# Engineering an antibody Fv against Ehrlichia canis ribosomal protein bL21

The target is large ribosomal subunit protein bL21 from Ehrlichia canis.

Target sequence: MFAVVETGGKQYKVKEQDVIRIEKLNASVGEEVTLSNVIALTDVNNNIVFTQSATVTASVLEQCRNDKIIIFKKKRRKNYRRKNGHRQYMTVLRVIKINNME

Starting Fv, with heavy (HC) and light (LC) chains each numbered sequentially: VH: EVQLVQSGAEVKKPGSSVKVSCKASGYSFRYSNLHWVRQAPGQGLEWIGEINPYYDKVKYNQKFKDRATLTVDKSTSTAYMELSSLRSEDTAVYYCARQLNDVNFKGLSVWGQGTLVTVSS VL: DIQMTQSPSSVSASVGDRVTITCKASQSVGRYVAWYQQKPGKSPKLLIYKIGILQSGVPSRFSDSGSGTDFTLTISSLQPEDFATYFCQQSESEPWTFGGGTKVEIK

Nothing here has been measured experimentally; all structures and effects on binding are computed predictions.

## Variant 1

The starting Fv is the first baseline, and it receives HC Y54→S, HC N101→L, HC N104→T and LC R31→N. HC Y54 grazes target K24 and N26. In CDR-H3, HC N101 hydrogen-bonds to target E31, and HC N104 to the backbone of target E6, S36 and N37. LC R31 bonds to target Q52.

Upon these substitutions, the complex is predicted to form about as readily, and the baseline stays. HC S54 bonds to target N26, HC L101 rests against target A27, E31 and V33, and HC T104 bonds to target S36. LC N31 loses hold of the target, so gains and losses may cancel.

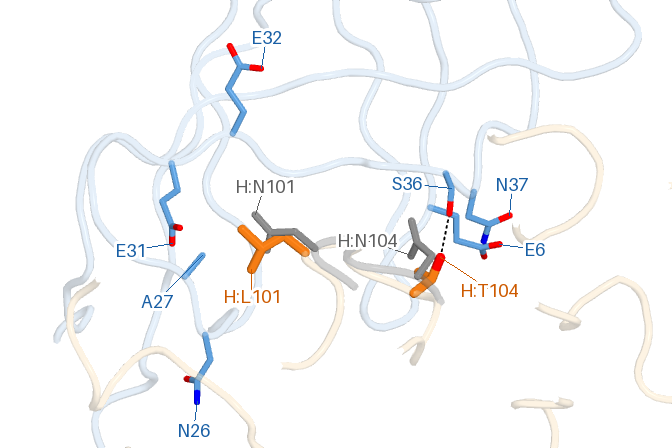
HC N101→L and HC N104→T near target A27, E31, S36 and N37, with old side chains gray, new ones orange and target residues blue. These views use one predicted model apiece and draw its polar contacts as dashes; the text counts only contacts that most of the models share.

## Variant 2

The substitutions are HC R30→T, HC Y31→H and LC I51→L. In CDR-H1, the HC R30 backbone bonds to target N26, while HC Y31 lies against target A27 and S28. LC I51 brushes target S53.

Predicted affinity is far lower than the baseline's, and the variant is dropped. It cannot be placed reliably on the target. Losing the tyrosine's packing is one possible cause.

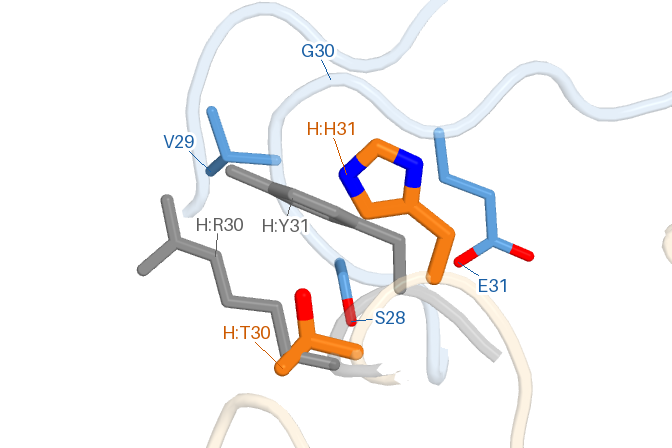
HC Y31→H and HC R30→T near target S28 through E31, with the old binder laid onto the new pose.

## Variant 3

This variant combines HC N33→T, HC Y54→E, HC N101→L and LC G52→F. HC N33 bonds to target N26 and HC N101 to target E31, whereas HC Y54 and LC G52 make only glancing contact.

Modelled affinity increases, and the variant becomes the baseline. HC E54 forms a salt bridge with target K24, and HC L101 covers target A27, E31 and V33. HC T33 and LC F52 touch the target lightly. Charge pairing and nonpolar burial plausibly help, although no substitution is isolated.

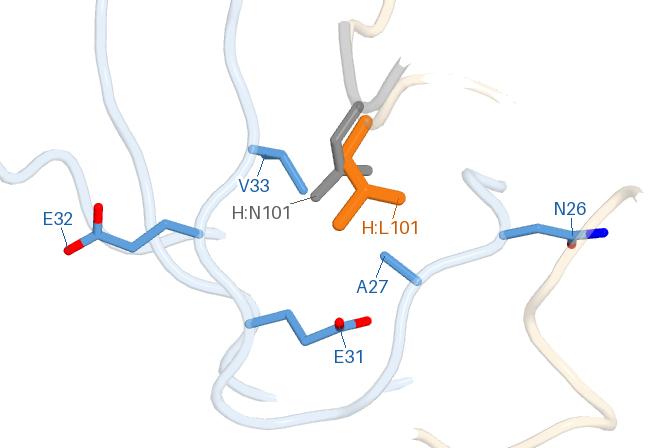
HC N101→L with target A27, E31 and V33.

## Variant 4

Next come HC R30→T, HC L108→F and LC R31→N. Neither HC residue has a steady target contact in the baseline, while LC R31, in CDR-L1, bonds to and leans on target Q52.

The predicted direction of binding is upward, and all three substitutions carry forward. HC T30 and HC F108 stay off the target, and LC N31 only skims target Q52. Elsewhere, HC T33 gains a hydrogen bond to target N26. Direct contacts explain little, so the effect may involve loop positioning.

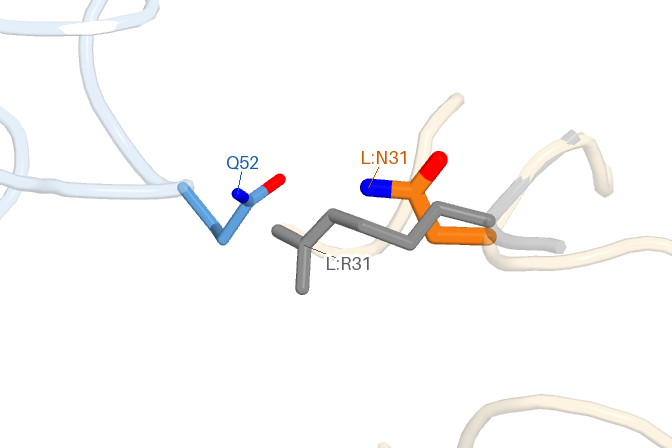
LC R31→N beside target Q52.

## Variant 5

Here the substitutions are HC N52→D, HC E54→S, HC L101→G and LC F52→G. HC N52 bonds to target N26, HC E54 pairs with target K24, and HC L101 covers target A27, E31 and V33. LC F52 now rests on target Q52 and S53.

Assuming the binder acquires these changes, the complex is expected to be far less stable, so the baseline holds. No dependable bound arrangement emerges. Stripping away hydrophobic side chains along with a salt bridge probably removes too much support.

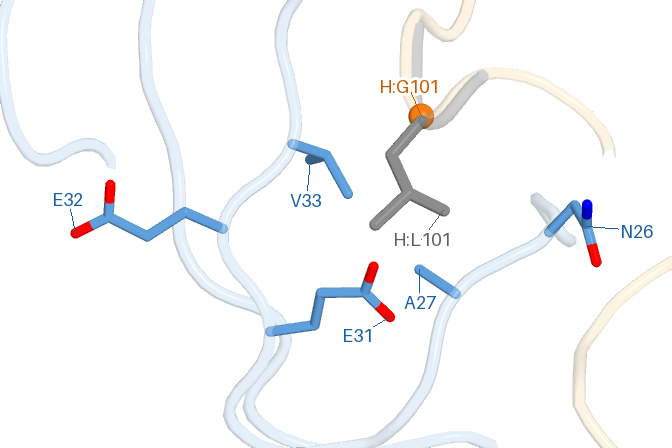
HC L101→G with target A27, E31 and V33.

## Variant 6

This variant carries HC Q99→E, HC N104→T and LC F52→G. HC Q99 has no steady target partner, HC N104 bonds to the backbone of target E6, S36 and N37, and LC F52 lies on target Q52 and S53.

If these substitutions are introduced, binding is predicted to weaken greatly, and they are discarded. HC E99 remains unpaired, HC T104 bonds only to target S36, and LC G52 merely grazes target M101. The missing ring may matter, as may the added charge in CDR-H3.

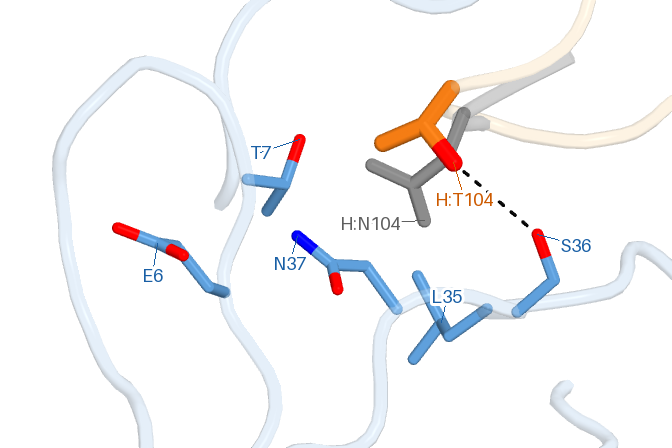
HC N104→T with target E6, S36 and N37.

## Variant 7

LC K50→Y is made alone. This CDR-L2 lysine hydrogen-bonds to target N37 and the backbone of target S36.

Upon substitution, the complex is predicted to form less readily, so lysine stays. LC Y50 leans on target S36 without making those bonds, and HC N104 trades its bonds to the target backbone for one to target T7. A flexible hydrogen-bond donor seems to suit this polar loop better than a bulky ring.

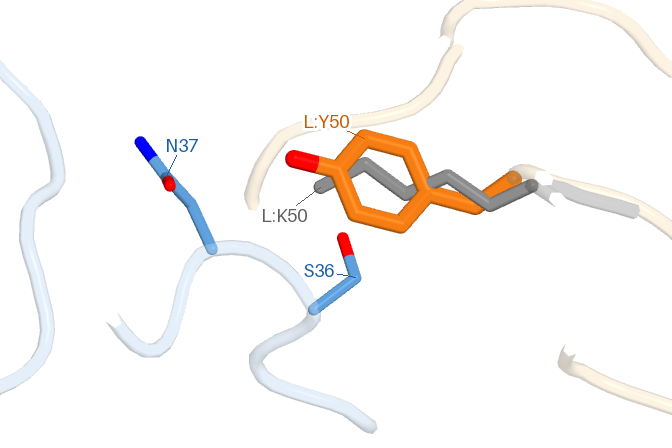
LC K50→Y beside target S36 and N37.

## Variant 8

The substitutions are HC S28→D, HC L100→I and LC V33→L. Only HC S28 contacts the target steadily, bonding through its backbone to target S28.

Computed affinity is similar to that of the baseline, which is retained. HC D28 keeps the bond, as is reasonable for a backbone interaction, and the two conservative replacements remain off the target. The bond from HC T33 to target N26 disappears without an evident net cost.

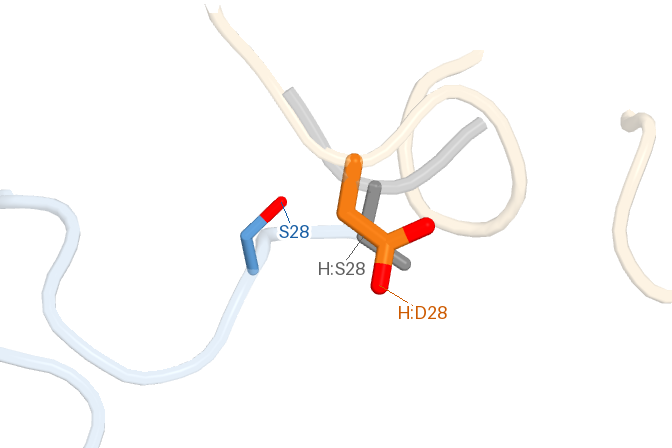
HC S28→D beside target S28.

## Variant 9

HC N104→S shortens the CDR-H3 side chain that bonds to the backbone of target E6, S36 and N37.

Predicted affinity roughly matches the baseline's, and asparagine is kept. HC S104 bonds to target S36, and LC K50 gains a bond to the same residue. The asparagine's network, elaborate as it looks, appears replaceable by a smaller polar group.

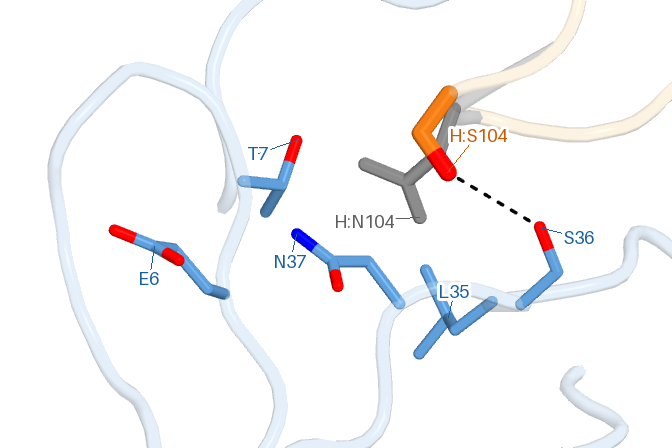
HC N104→S with target E6, S36 and N37.

## Variant 10

This variant joins HC L101→M, HC N104→H and LC N31→H. HC L101 covers target A27, E31 and V33, HC N104 bonds to the target backbone, and LC N31 skims target Q52.

Predicted binding moves downward, leaving the baseline in place. HC H104 keeps the backbone bonds and adds a bond to target T7, while LC H31 bonds to target Q52. HC M101, however, no longer covers target E31 or V33. The extra polar contacts may fail to repay the lost packing.

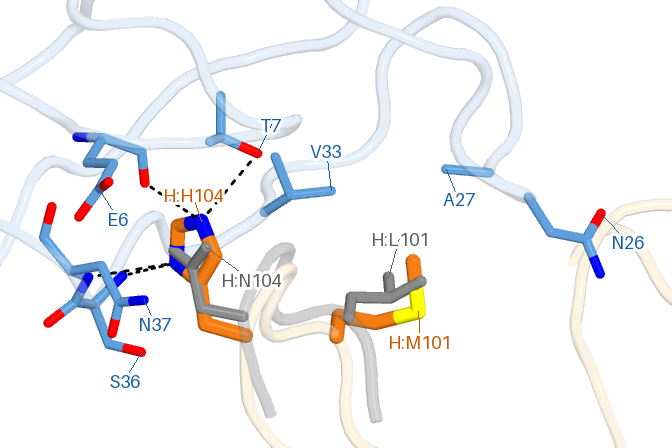
HC N104→H and HC L101→M with target T7, A27, V33 and N37.

## Variant 11

The substitutions are HC Y31→I, HC R98→K, HC D102→Q and LC I53→T. HC Y31 lies against target A27 and Q63, and HC R98 forms a salt bridge with target E31. HC D102 contacts target T34 and S36, and LC I53 meets target T55.

Assuming all four are made, the modelled complex is far less stable, and none is kept. Its geometry is too uncertain to assign contacts. Disturbing several parts of the interface at once is the likely cause.

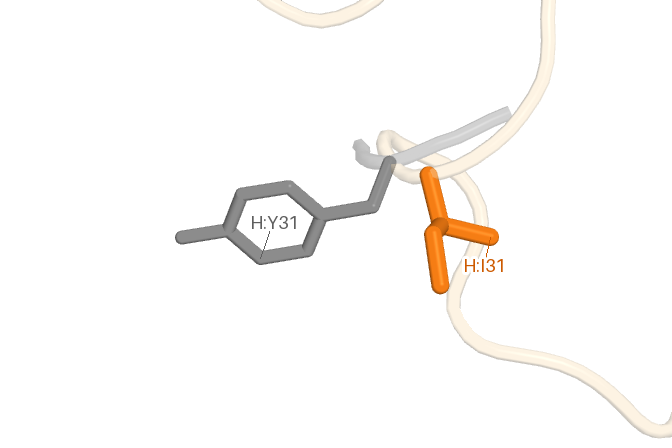
HC Y31→I, with the old binder laid onto the new pose and no target residue close enough to draw.

## Variant 12

HC N52→S alters a CDR-H2 residue that hydrogen-bonds to target N26.

If serine is introduced, binding is expected to improve slightly, and this becomes the baseline. HC S52 keeps the same bond, so the contacts do not explain the gain. The shorter side chain may fit more easily beside the target loop.

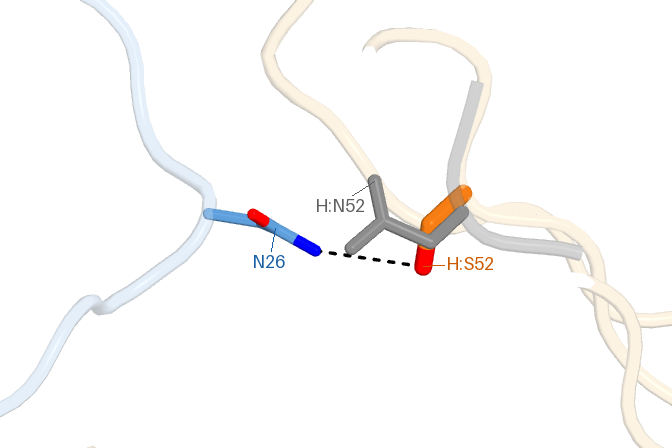
HC N52→S beside target N26.

## Variant 13

Here HC Y55→I accompanies HC R98→K and LC K50→Q. In the baseline, HC Y55 rests on target Y89, HC R98 pairs with target E31, and LC K50 bonds to target S36 and N37.

Upon these substitutions, the complex is predicted to form far less readily, and they are set aside. HC I55 still meets target Y89 and LC Q50 still bonds to target S36, but the LC bonds to target N37 vanish. HC K98 scarcely reaches target E31, suggesting that this salt bridge needs arginine's length as well as its charge.

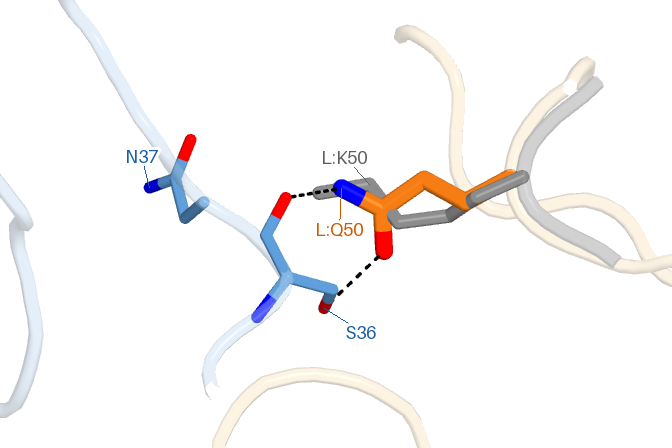
LC K50→Q beside target S36 and N37.

## Variant 14

HC L101→A trims the leucine that covers target A27, E31 and V33.

Predicted affinity is far lower than the baseline's, so leucine stays. HC A101 keeps the backbone bond to target T34 and still touches target V33, but cannot span to target A27 and E31. Because the substitution stands alone, it is good evidence that filling this patch matters.

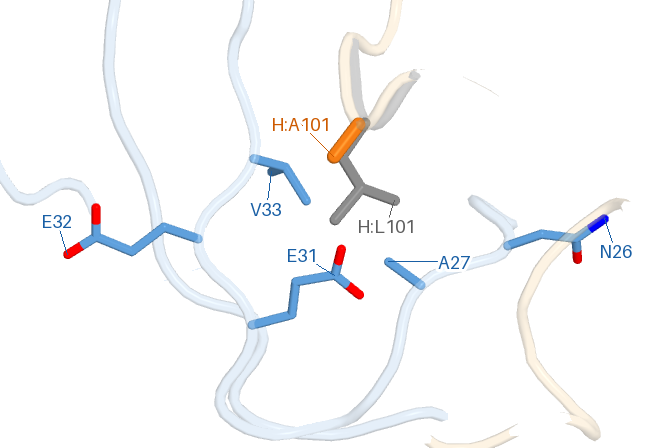
HC L101→A with target A27, E31 and V33.

## Variant 15

This variant combines HC Y55→D, HC N104→S and LC F52→G. HC Y55 meets target Y89, HC N104 bonds to the target backbone, and LC F52 lies on target Q52 and S53.

Computed affinity decreases, and the baseline is unchanged. HC D55 gains a salt bridge with target K24, but HC S104 and LC G52 make only faint contact, and the LC bonds to target N37 are lost. Since HC N104→S is tolerated alone, removal of one or both aromatic rings is the likelier cause.

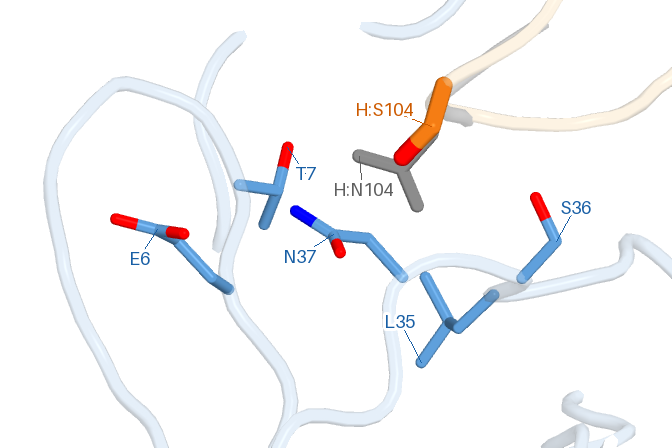
HC N104→S with target E6, S36 and N37.

## Variant 16

The substitutions are HC T33→D and HC F105→S. HC T33 bonds to target N26, while HC F105, in CDR-H3, only brushes target S36.

The predicted direction of binding is steeply downward, and neither is kept. HC D33 still bonds to target N26, and HC S105 remains marginal. However, HC V103 leaves target L25, and LC Y32 and LC K50 release target N37. The phenylalanine may brace CDR-H3, or the aspartate may be costly to bury.

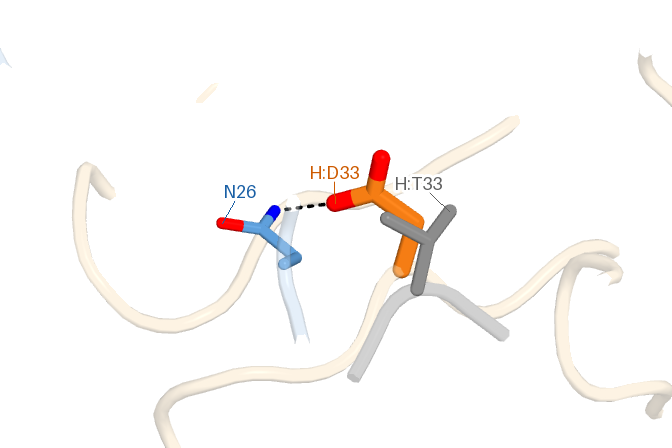
HC T33→D beside target N26.

## Variant 17

This variant carries HC E54→R, LC Y32→Q and LC F52→V. HC E54 pairs with target K24, LC Y32 bonds to target N37, and LC F52 rests on target Q52 and S53.

Assuming the binder acquires them, the complex is expected to be about as stable as before, and the baseline stays. HC R54 bonds to target Q63 and lies against target Y89, LC Q32 loses contact, and LC V52 still covers target S53. New bonds from HC S32 and HC Y55 to target N26 may help offset the losses.

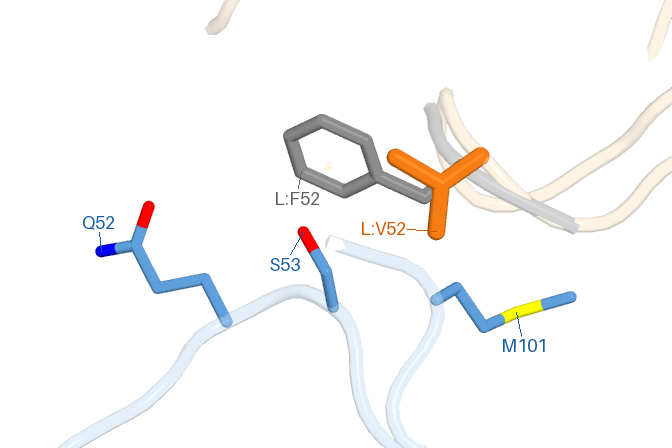
LC F52→V with target Q52, S53 and M101.

## Variant 18

HC P53→A and LC L54→R alter CDR-H2 and CDR-L2 residues that have no steady target contact.

If both are introduced, binding is predicted to improve slightly, and both carry forward. Neither new residue engages the target steadily, although HC Y31 regains packing against target S28. Any benefit is probably indirect.

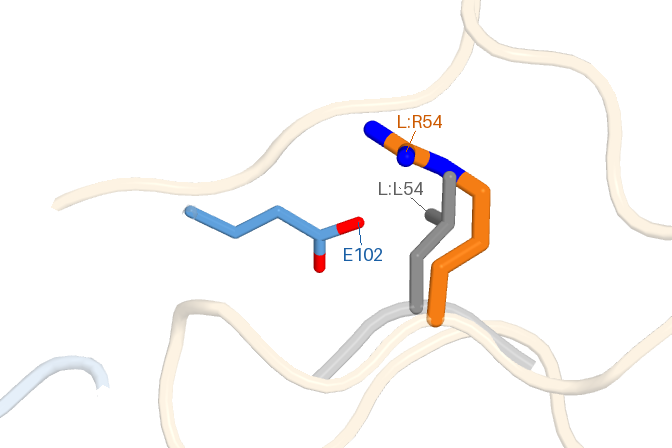
LC L54→R with target E102.

## What the predictions favor

Variant 18 is the best design overall, with far better predicted binding than the start and a moderately confident modelled interface. It carries HC R30→T, N33→T, N52→S, P53→A, Y54→E, N101→L and L108→F, together with LC R31→N, G52→F and L54→R.

Final sequences: VH: EVQLVQSGAEVKKPGSSVKVSCKASGYSFTYSTLHWVRQAPGQGLEWIGEISAEYDKVKYNQKFKDRATLTVDKSTSTAYMELSSLRSEDTAVYYCARQLLDVNFKGFSVWGQGTLVTVSS VL: DIQMTQSPSSVSASVGDRVTITCKASQSVGNYVAWYQQKPGKSPKLLIYKIFIRQSGVPSRFSDSGSGTDFTLTISSLQPEDFATYFCQQSESEPWTFGGGTKVEIK

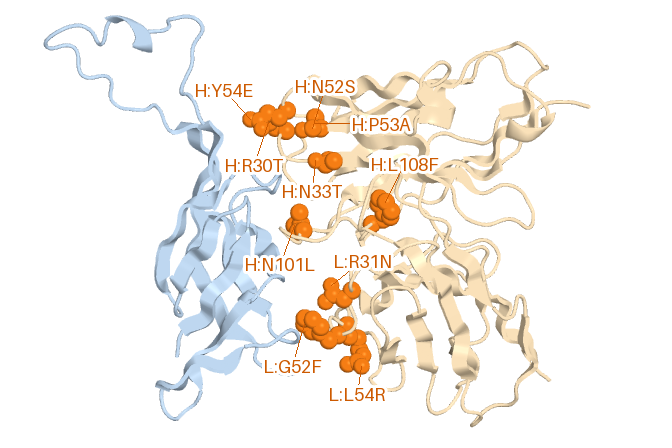
The final complex, with the target pale blue, the binder pale orange and side chains that differ from the start as orange spheres.

The predictions favor a CDR-H3 whose backbone pairs with the target strand at T34, flanked by nonpolar side chains. Leucine at HC 101 has the clearest support, covering target A27, E31 and V33. HC V103, never varied, nestles among target T7, I22, L25 and L35.

Around this core, they favor lysine at LC 50 for target S36 and N37, and small, neutral hydrogen-bonding residues at HC 33 and HC 52 for target N26. Combined substitutions suggest, less firmly, arginine at HC 98 for target E31, tyrosines at HC 31 and HC 55, and a hydrophobic residue at LC 52. HC 104 accepts asparagine or serine, and HC 54 can find partners with either charge.

The changes to avoid are shrinking HC 101 and placing tyrosine at LC 50. Glycine at LC 52, lysine at HC 98, serine at HC 105 and aspartate at HC 33 or HC 52 also accompany weaker predicted binding, although none is tested alone.